User: How does a nanobody grip a site made largely of exposed aromatic and aliphatic side chains, edged with charges and backbone groups? The target is an HNH endonuclease, or a domain of one.

Target sequence: MTALTFFDTISCIEIKEIQMEKYNVKLMNNEKGYLNSFKNELGEKFLFLGFKEERNNFKSEFTKEEIKAIDERYLEFIEEI

Starting nanobody: EVQLVESGGGLVQAGGSLRLSCAASGRTFTFVAMGWFRQAPGKERTFVARIDILGGSTYYADSVKGRFTISRDNAKNTVYLQMNSLKPEDTAIYYCAANVVLEDYEVKYYWGQGTQVTVSS

A model of the two together, with the target as the first chain:
Amino acid sequence: MTALTFFDTISCIEIKEIQMEKYNVKLMNNEKGYLNSFKNELGEKFLFLGFKEERNNFKSEFTKEEIKAIDERYLEFIEEI
Amino acid sequence: EVQLVESGGGLVQAGGSLRLSCAASGRTFTFVAMGWFRQAPGKERTFVARIDILGGSTYYADSVKGRFTISRDNAKNTVYLQMNSLKPEDTAIYYCAANVVLEDYEVKYYWGQGTQVTVSS
């Protein structure tokens, strides 16, 4: 096995793991206590607390990488889907 | 529906300070961001400052950085704009604005009626 084949294998595994693992982030103890995000028509990203389930164009399921990019402290509040 | 009520405008001499308040009221909504825009006579409405409700990040127009501070009352749906070192070019009608998510998940922008700020030389 060449070094090139080894690197291709590792890259594939990393991409697959990022794409498959998602979490909810619960910041308040009520039904609308879950982190949600949306983008406006200008591409600006906004955050709000809303329902656990994704509705409309709102995102409520995040990978750990996405959560870290928002605020690493939110990793303490993740819930498996 | 959301109602925004500004207060704190008035006449002040250059170098002075004013504090604007914006109280938001209504039911069945979640605030995303609140902020301030201003409109000088004969000009378009321009951005002044914004605070994101979740996370508390603040943003300012270059023309007001270091002089104006946006903040919110954690216990109320109220934001403030502390305006220091005021200049005649800060003379404008100041509008509070809010970006909200309604109970049906419609995203809307609301504007207040505006409050006049006049800075004399």
């Amino acid at each position: 096995m060449t070094a090139l084949t080894f690197f291709d294998t590792i890259s594939c595994i990393e991409i697959k793991e990022i794409q498959m693992e998602k979490y909810n982030v619960k910041l308040m103890n009520n039904e609308k206590g879950y982190l949600n995000s949306f983008k406006n028509e200008l591409g600006e990203k906004f955050l709000f607390l809303g329902f656990k389930e994704e509705r409309n164009n709102f995102k409520s399921e995040f990978t750990k990488e996405e959560i870290k990019a928002i605020d690493e402290r939110y990793l303490e509040f993740i819930e498996e889907i | 529906e959301v109602q925004l009520v500004e207060s704190g405008g008035g006449l002040v001499q250059a170098g002075g300070s004013l504090r604007l308040s914006c109280a938001a009221s209504g039911r069945t909504f979640t605030f995303v961001a609140m902020g301030w825009f201003r409109q000088a006579p004969g000009k378009e409405r321009t951005f002044v400052a914004r605070i994101d409700i979740l996370g508390g990040s603040t943003y300012y127009a270059d023309s007001v950085k270091g002089r104006f501070t946006i903040s919110r009352d954690n216990a109320k749906n109220t934001v403030y704009l502390q305006m220091n070192s005021l200049k005649p070019e800060d003379t404008a009608i100041y509008y509070c604005a809010a970006n909200v998510v309604l109970e049906d998940y419609e995203v809307k922008y609301y504007w207040g009626q505006g409050t006049q700020v006049t800075v004399s030389s």

Expert: It has to cover those oily surfaces without crowding them or leaving polar groups unpartnered. The structures and binding outcomes here are all computed, with no measured affinities behind them. Numbering runs sequentially along each chain, not by an antibody scheme.

User: Does the Tyr105Trp variant, altered in the binder's CDR3, bind more tightly than the starting design?

Expert: No, it is predicted to bind less tightly. Tyr105 lies against target Phe48, Phe51, Arg55 and Phe58, hydrogen-bonds to the Phe51 backbone, and uses its own backbone to bond with target Asn56. With tryptophan, no reliable binding arrangement emerges. The larger ring, lacking a hydroxyl, probably cannot reproduce that fit.

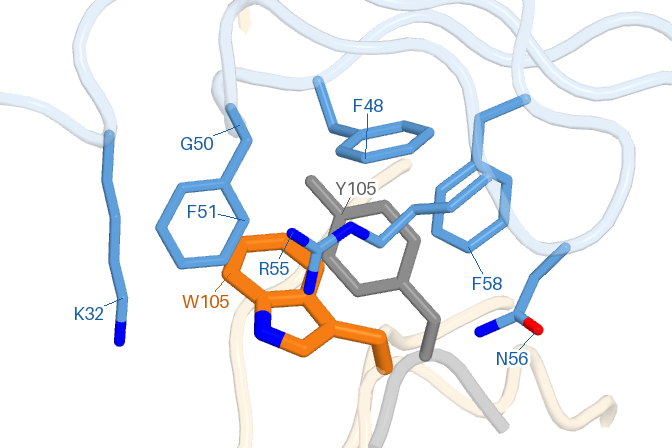
Tyr105Trp near target Phe48, Phe51, Arg55 and Phe58, with the old side chain gray, the new one orange and target residues blue. Each close-up shows one of several predicted models, with close polar atoms joined by dashes; the text goes by what most predictions agree on, which may be fewer bonds.

User: Do Asn99Asp and Tyr109Thr, both in CDR3, favour binding or disfavour it?

Expert: They disfavour it in the prediction. Asn99 only grazes target Phe38 and Phe46, as Tyr109 does target Asn40, yet the variant has no convincing placement. A negative charge beside aromatic rings could be costly, though the two replacements cannot be separated.

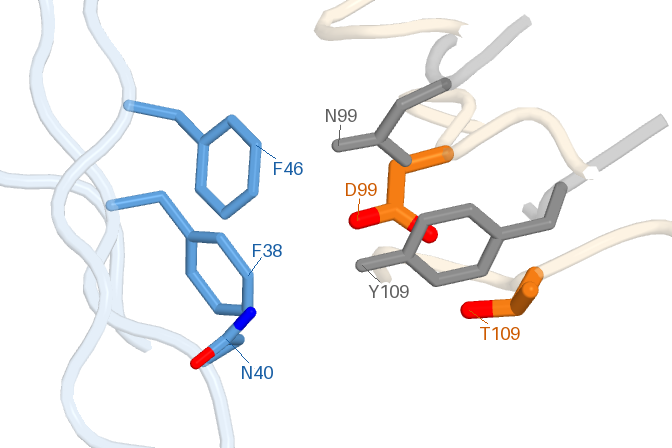
Asn99Asp and Tyr109Thr with target Phe38, Asn40 and Phe46.

User: Will Tyr105Met let the binder engage the target more strongly?

Expert: No, weaker engagement is expected, and the modelled complex becomes uncertain. Methionine is hydrophobic and flexible, but offers neither a flat ring for the target's phenylalanines nor a hydroxyl for its Phe51 backbone. Hydrophobicity alone seems insufficient, so the starting design stays.

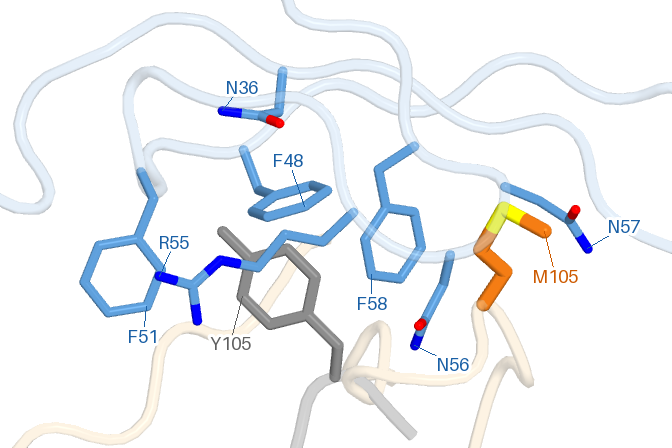
Tyr105Met laid onto the earlier design's pose, near target Phe48, Phe51, Arg55 and Phe58.

User: Does combining Val32Phe in CDR1 with Gly55Leu and Ser57Arg in CDR2 give tighter binding?

Expert: Yes, tighter by prediction, and this becomes the best design so far. Val32 touches target Phe38 and Phe46; phenylalanine also reaches Phe48 and Phe58. Leu55 meets target Leu47, where glycine had no lasting contact, while position 57 has no steady partner before or after. The binder also shifts on the target, and no single replacement can take the credit.

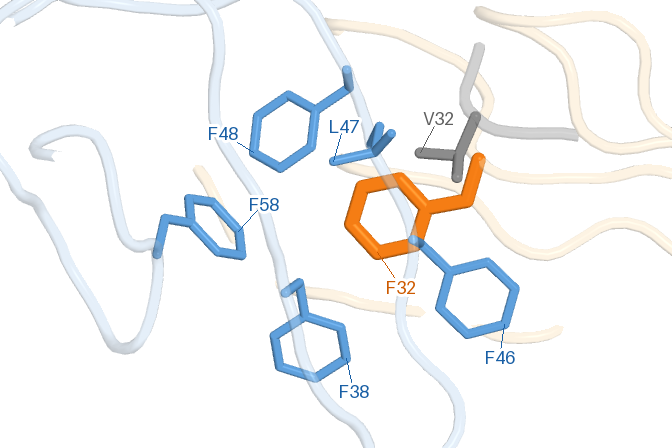
Val32Phe with target Phe38, Phe46, Leu47, Phe48 and Phe58.

User: What about Asn99Leu with Leu102Thr in CDR3: favourable or unfavourable?

Expert: Favourable, according to the prediction, so both are carried forward. Leu99 rests against target Phe46, which asparagine only brushed, and a nonpolar side chain plausibly suits that ring better. Position 102 makes no steady target contact either way, but its contribution cannot be excluded.

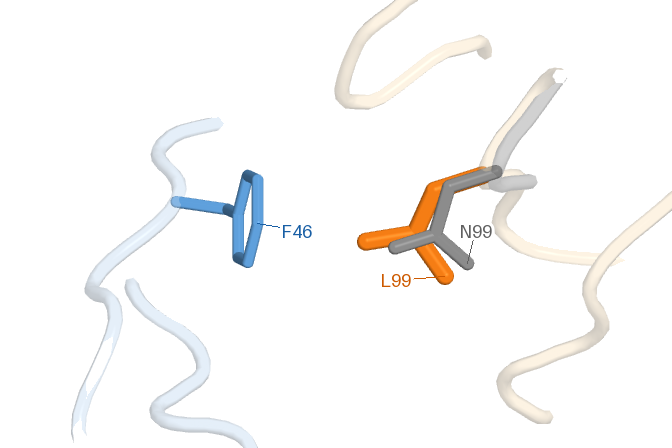
Asn99Leu beside target Phe46.

User: Will Arg57Trp and Tyr105Leu strengthen engagement?

Expert: No, predicted engagement is much weaker, with no dependable pose. In the best design so far, Arg57 now hydrogen-bonds to the backbone of target Ile70. This pair removes both that arginine and the tyrosine's ring and hydroxyl, so it may loosen two separate attachment points.

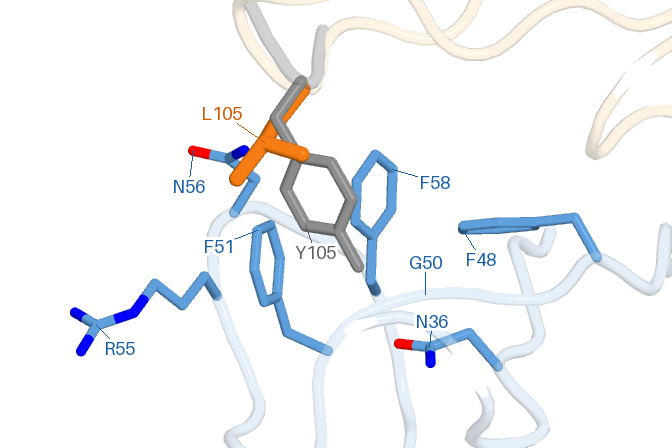
Tyr105Leu among target Phe48, Phe51, Arg55, Asn56 and Phe58.

User: Does a variant with Arg57Leu, Tyr105Lys and Glu106Ile bind more tightly than the best design so far?

Expert: No, far less tightly in the prediction, which finds no settled complex. Leucine cannot supply Arg57's hydrogen bond, and lysine would bring positive charge near target Arg55 while giving up the aromatic ring. Glu106 only skims target Asn56 and Phe58, so its part is unclear.

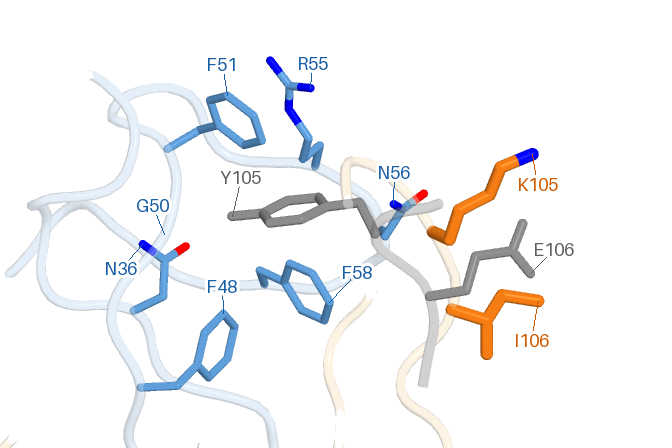
Tyr105Lys and Glu106Ile with target Phe51, Arg55, Asn56 and Phe58.

User: Do Thr30Asp in CDR1 and Leu54His and Leu55Gln in CDR2 help binding or hinder it?

Expert: They are predicted to hinder it greatly. Thr30 sits against target Phe48, Leu54 against Leu47, Phe48 and Leu49, and Leu55 against Leu47. After the replacements, the binder has no trustworthy placement. Together they put charged or polar groups over an oily patch, probably shedding water for little return.

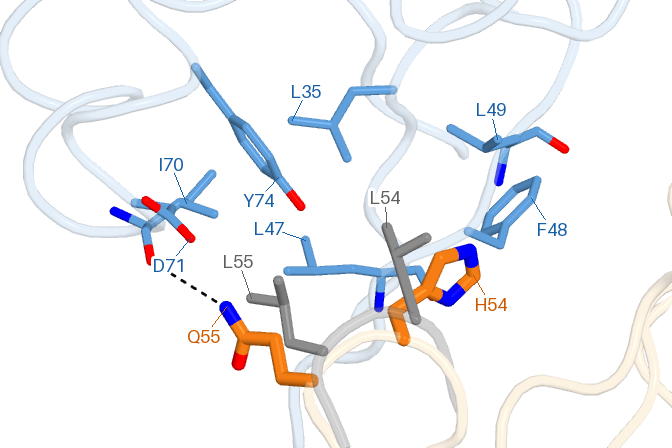
Leu54His and Leu55Gln near target Leu47, Phe48, Leu49 and Tyr74.

User: Will Phe32Val, which restores the starting residue, let the binder engage more strongly?

Expert: Yes, much more strongly by prediction, making this the best design so far. Valine keeps contact with target Phe38, Phe46 and Phe48 but gives up Phe58. Meanwhile, binder Leu55 gains target Asp71, and binder Leu99 gains target Phe38. The smaller side chain may let its neighbours settle closer. It also suggests that the earlier triple replacement gained through positions 55 or 57, despite the phenylalanine.

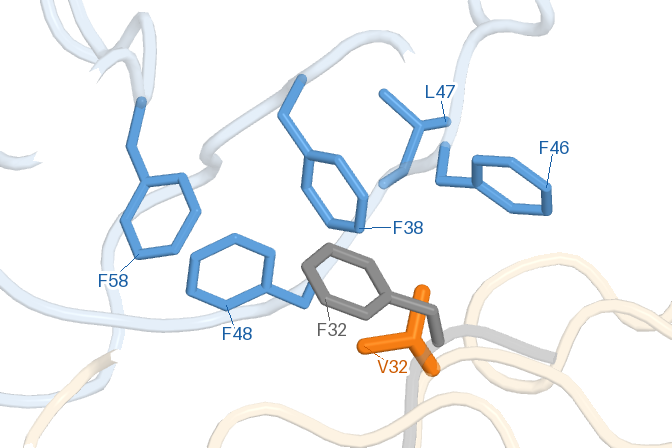
Phe32Val with target Phe38, Phe46, Phe48 and Phe58.

User: Is binding tighter with Phe29Asp and Ala33Trp in CDR1?

Expert: No, it is computed to be less tight. Phe29 covers target Lys32, Gly50 and Phe51, whereas aspartate holds no steady contact, even with that lysine available. Trp33 touches target Phe46 as alanine did. Binder Arg50 loses Phe46, although binder Val101 gains target Phe38. Lost aromatic packing and crowding around Phe46 are both plausible causes.

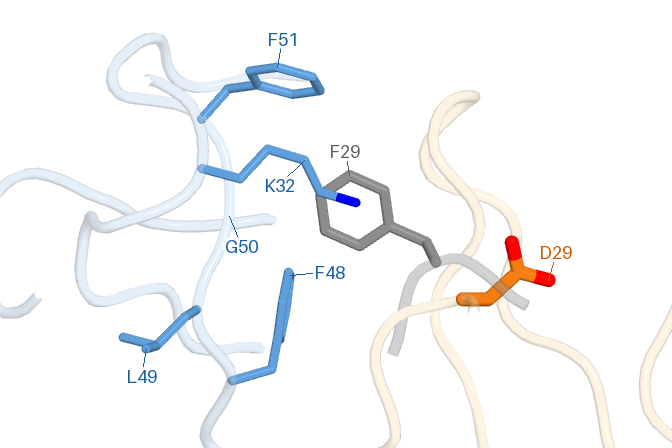
Phe29Asp near target Lys32, Gly50 and Phe51.

User: Do Val32Tyr, Leu99Ile and Tyr105Ile favour binding?

Expert: They strongly disfavour it in the prediction, leaving no credible pose. Position 32 again receives a bulky ring, isoleucine changes the shape that position 99 presents to target Phe38 and Phe46, and Tyr105's hydroxyl disappears. The changes at 32 and 105 echo earlier setbacks, but Ile99 cannot be judged separately.

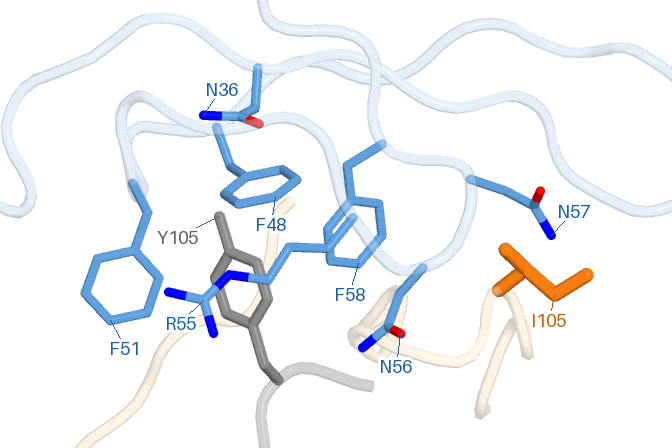
Tyr105Ile laid onto the earlier design's pose, near target Phe48, Phe51, Arg55 and Phe58.

User: Will Leu54Ile, Arg57Met and Tyr105Leu make engagement stronger?

Expert: No, it is expected to be weaker. Ile54 keeps target Leu47, Phe48 and Leu49, but Met57 loses the bond to target Ile70. Leu105 retains target Phe51, Arg55 and Phe58 and the backbone bond to Asn56, while losing Phe48 and the hydrogen bond to Phe51. Leucine can therefore occupy this spot, though it does only part of tyrosine's job.

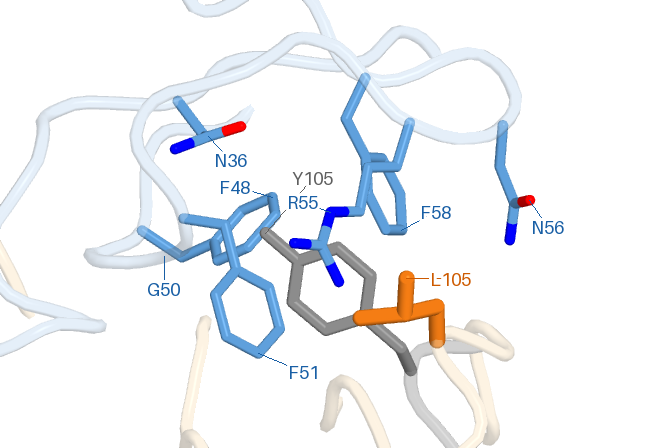
Tyr105Leu with target Phe48, Phe51, Arg55, Asn56 and Phe58.

User: Does the CDR2 variant Arg50Trp, Leu54Tyr and Leu55Ile bind more tightly?

Expert: No, predicted binding is far weaker, with no reliable arrangement. Arg50 forms a salt bridge with target Glu44 and leans on Phe46; tryptophan cannot pair with that charge. The other replacements reshape the surface facing target Leu47 and Leu49, including Leu55's reach to Asp71 and Tyr74. Any of them could contribute.

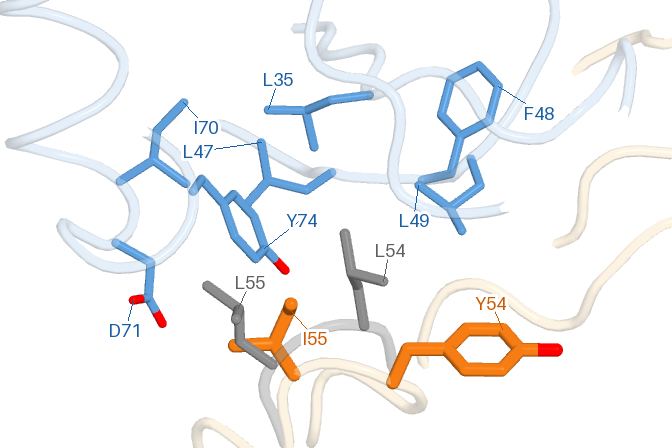
Leu54Tyr and Leu55Ile laid onto the earlier design's pose, near target Leu47, Leu49, Asp71 and Tyr74.

User: Does Arg50Leu alone favour binding or disfavour it?

Expert: It is predicted to disfavour it heavily. The salt bridge to target Glu44 vanishes, and leucine hardly reaches Phe46. Binder Phe29 also loses target Lys32 and Gly50, and binder Leu55 loses target Asp71, although binder Val101 gains target Phe38. Arginine's length and charge appear to help seat the wider interface.

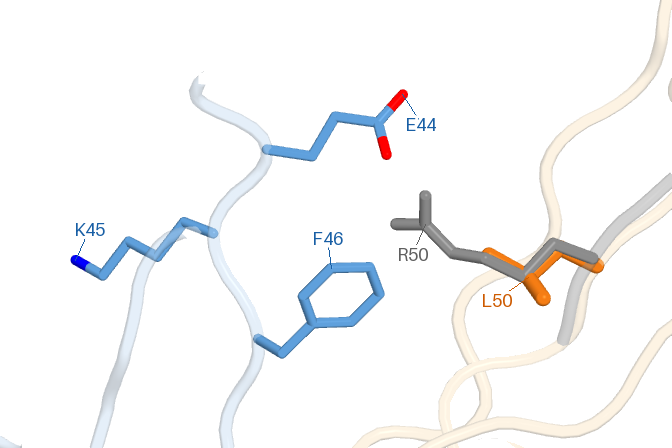
Arg50Leu beside target Glu44, Lys45 and Phe46.

User: Will Leu54Ile by itself let the binder engage more strongly?

Expert: No, less strongly in the prediction. Both side chains touch target Leu47, Phe48 and Leu49, so the contacts do not explain the loss. Branching closer to the backbone may make isoleucine a poorer fit.

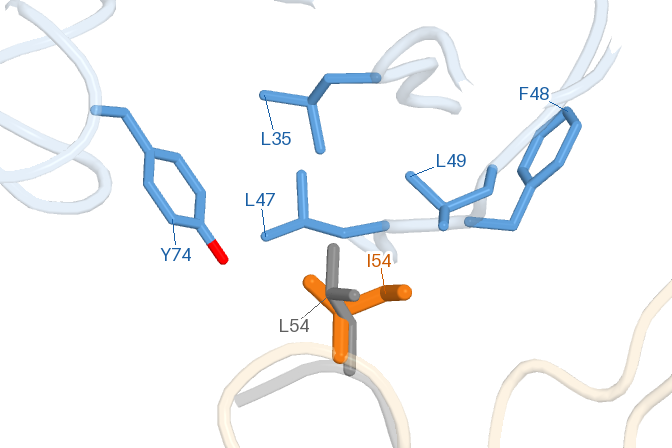
Leu54Ile with target Leu47, Phe48 and Leu49.

User: Does Leu54Phe with Tyr109Ser bind more tightly than the best design so far?

Expert: No, about as tightly by prediction, so neither is kept. Phe54 retains target Leu47 and Leu49 and adds Leu27, Leu35 and Tyr74, but loses Phe48. Ser109 drops tyrosine's faint contacts with target Asn40 and Glu41. Binder Val32 also loses target Phe48, and binder Leu55 loses target Asp71 and Tyr74, so gains and losses may cancel.

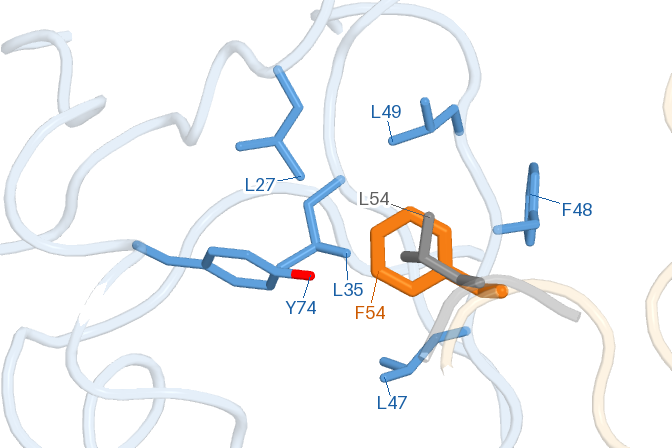
Leu54Phe among target Leu27, Leu35, Leu47, Leu49 and Tyr74.

User: Which design is best overall, and what does this target want from a binder?

Expert: The best is the one obtained by restoring Val32. It carries Gly55Leu, Ser57Arg, Asn99Leu and Leu102Thr, has a confidently modelled interface, and is predicted to bind far better than the start.

Final sequence: EVQLVESGGGLVQAGGSLRLSCAASGRTFTFVAMGWFRQAPGKERTFVARIDILLGRTYYADSVKGRFTISRDNAKNTVYLQMNSLKPEDTAIYYCAALVVTEDYEVKYYWGQGTQVTVSS

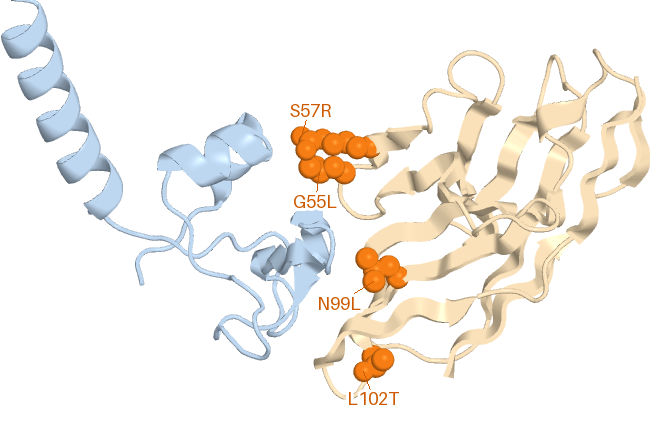
The whole final complex, with the target pale blue, the binder pale orange and side chains that differ from the start as orange spheres.

The predictions favour closely fitted nonpolar side chains over target Phe38, Phe46, Phe48 and Phe58, supplied by a small Val32 with Leu99, Val101 and Val107. Binder Leu54 and Leu55 cover the patch around target Leu47, and binder Phe29 lies against target Phe51. Position 54 seems to tolerate phenylalanine, but prefers leucine to isoleucine.

They also favour specific polar partners around that core: binder Arg50 for target Glu44, binder Tyr105 for both aromatic packing and the target Phe51 backbone, and, less certainly, binder Arg57 for the target Ile70 backbone. They argue against replacing Arg50 or Tyr105, putting a bulky ring at binder position 32, or adding polar groups over the oily patch. A side chain that touches more of the target does not necessarily improve predicted binding.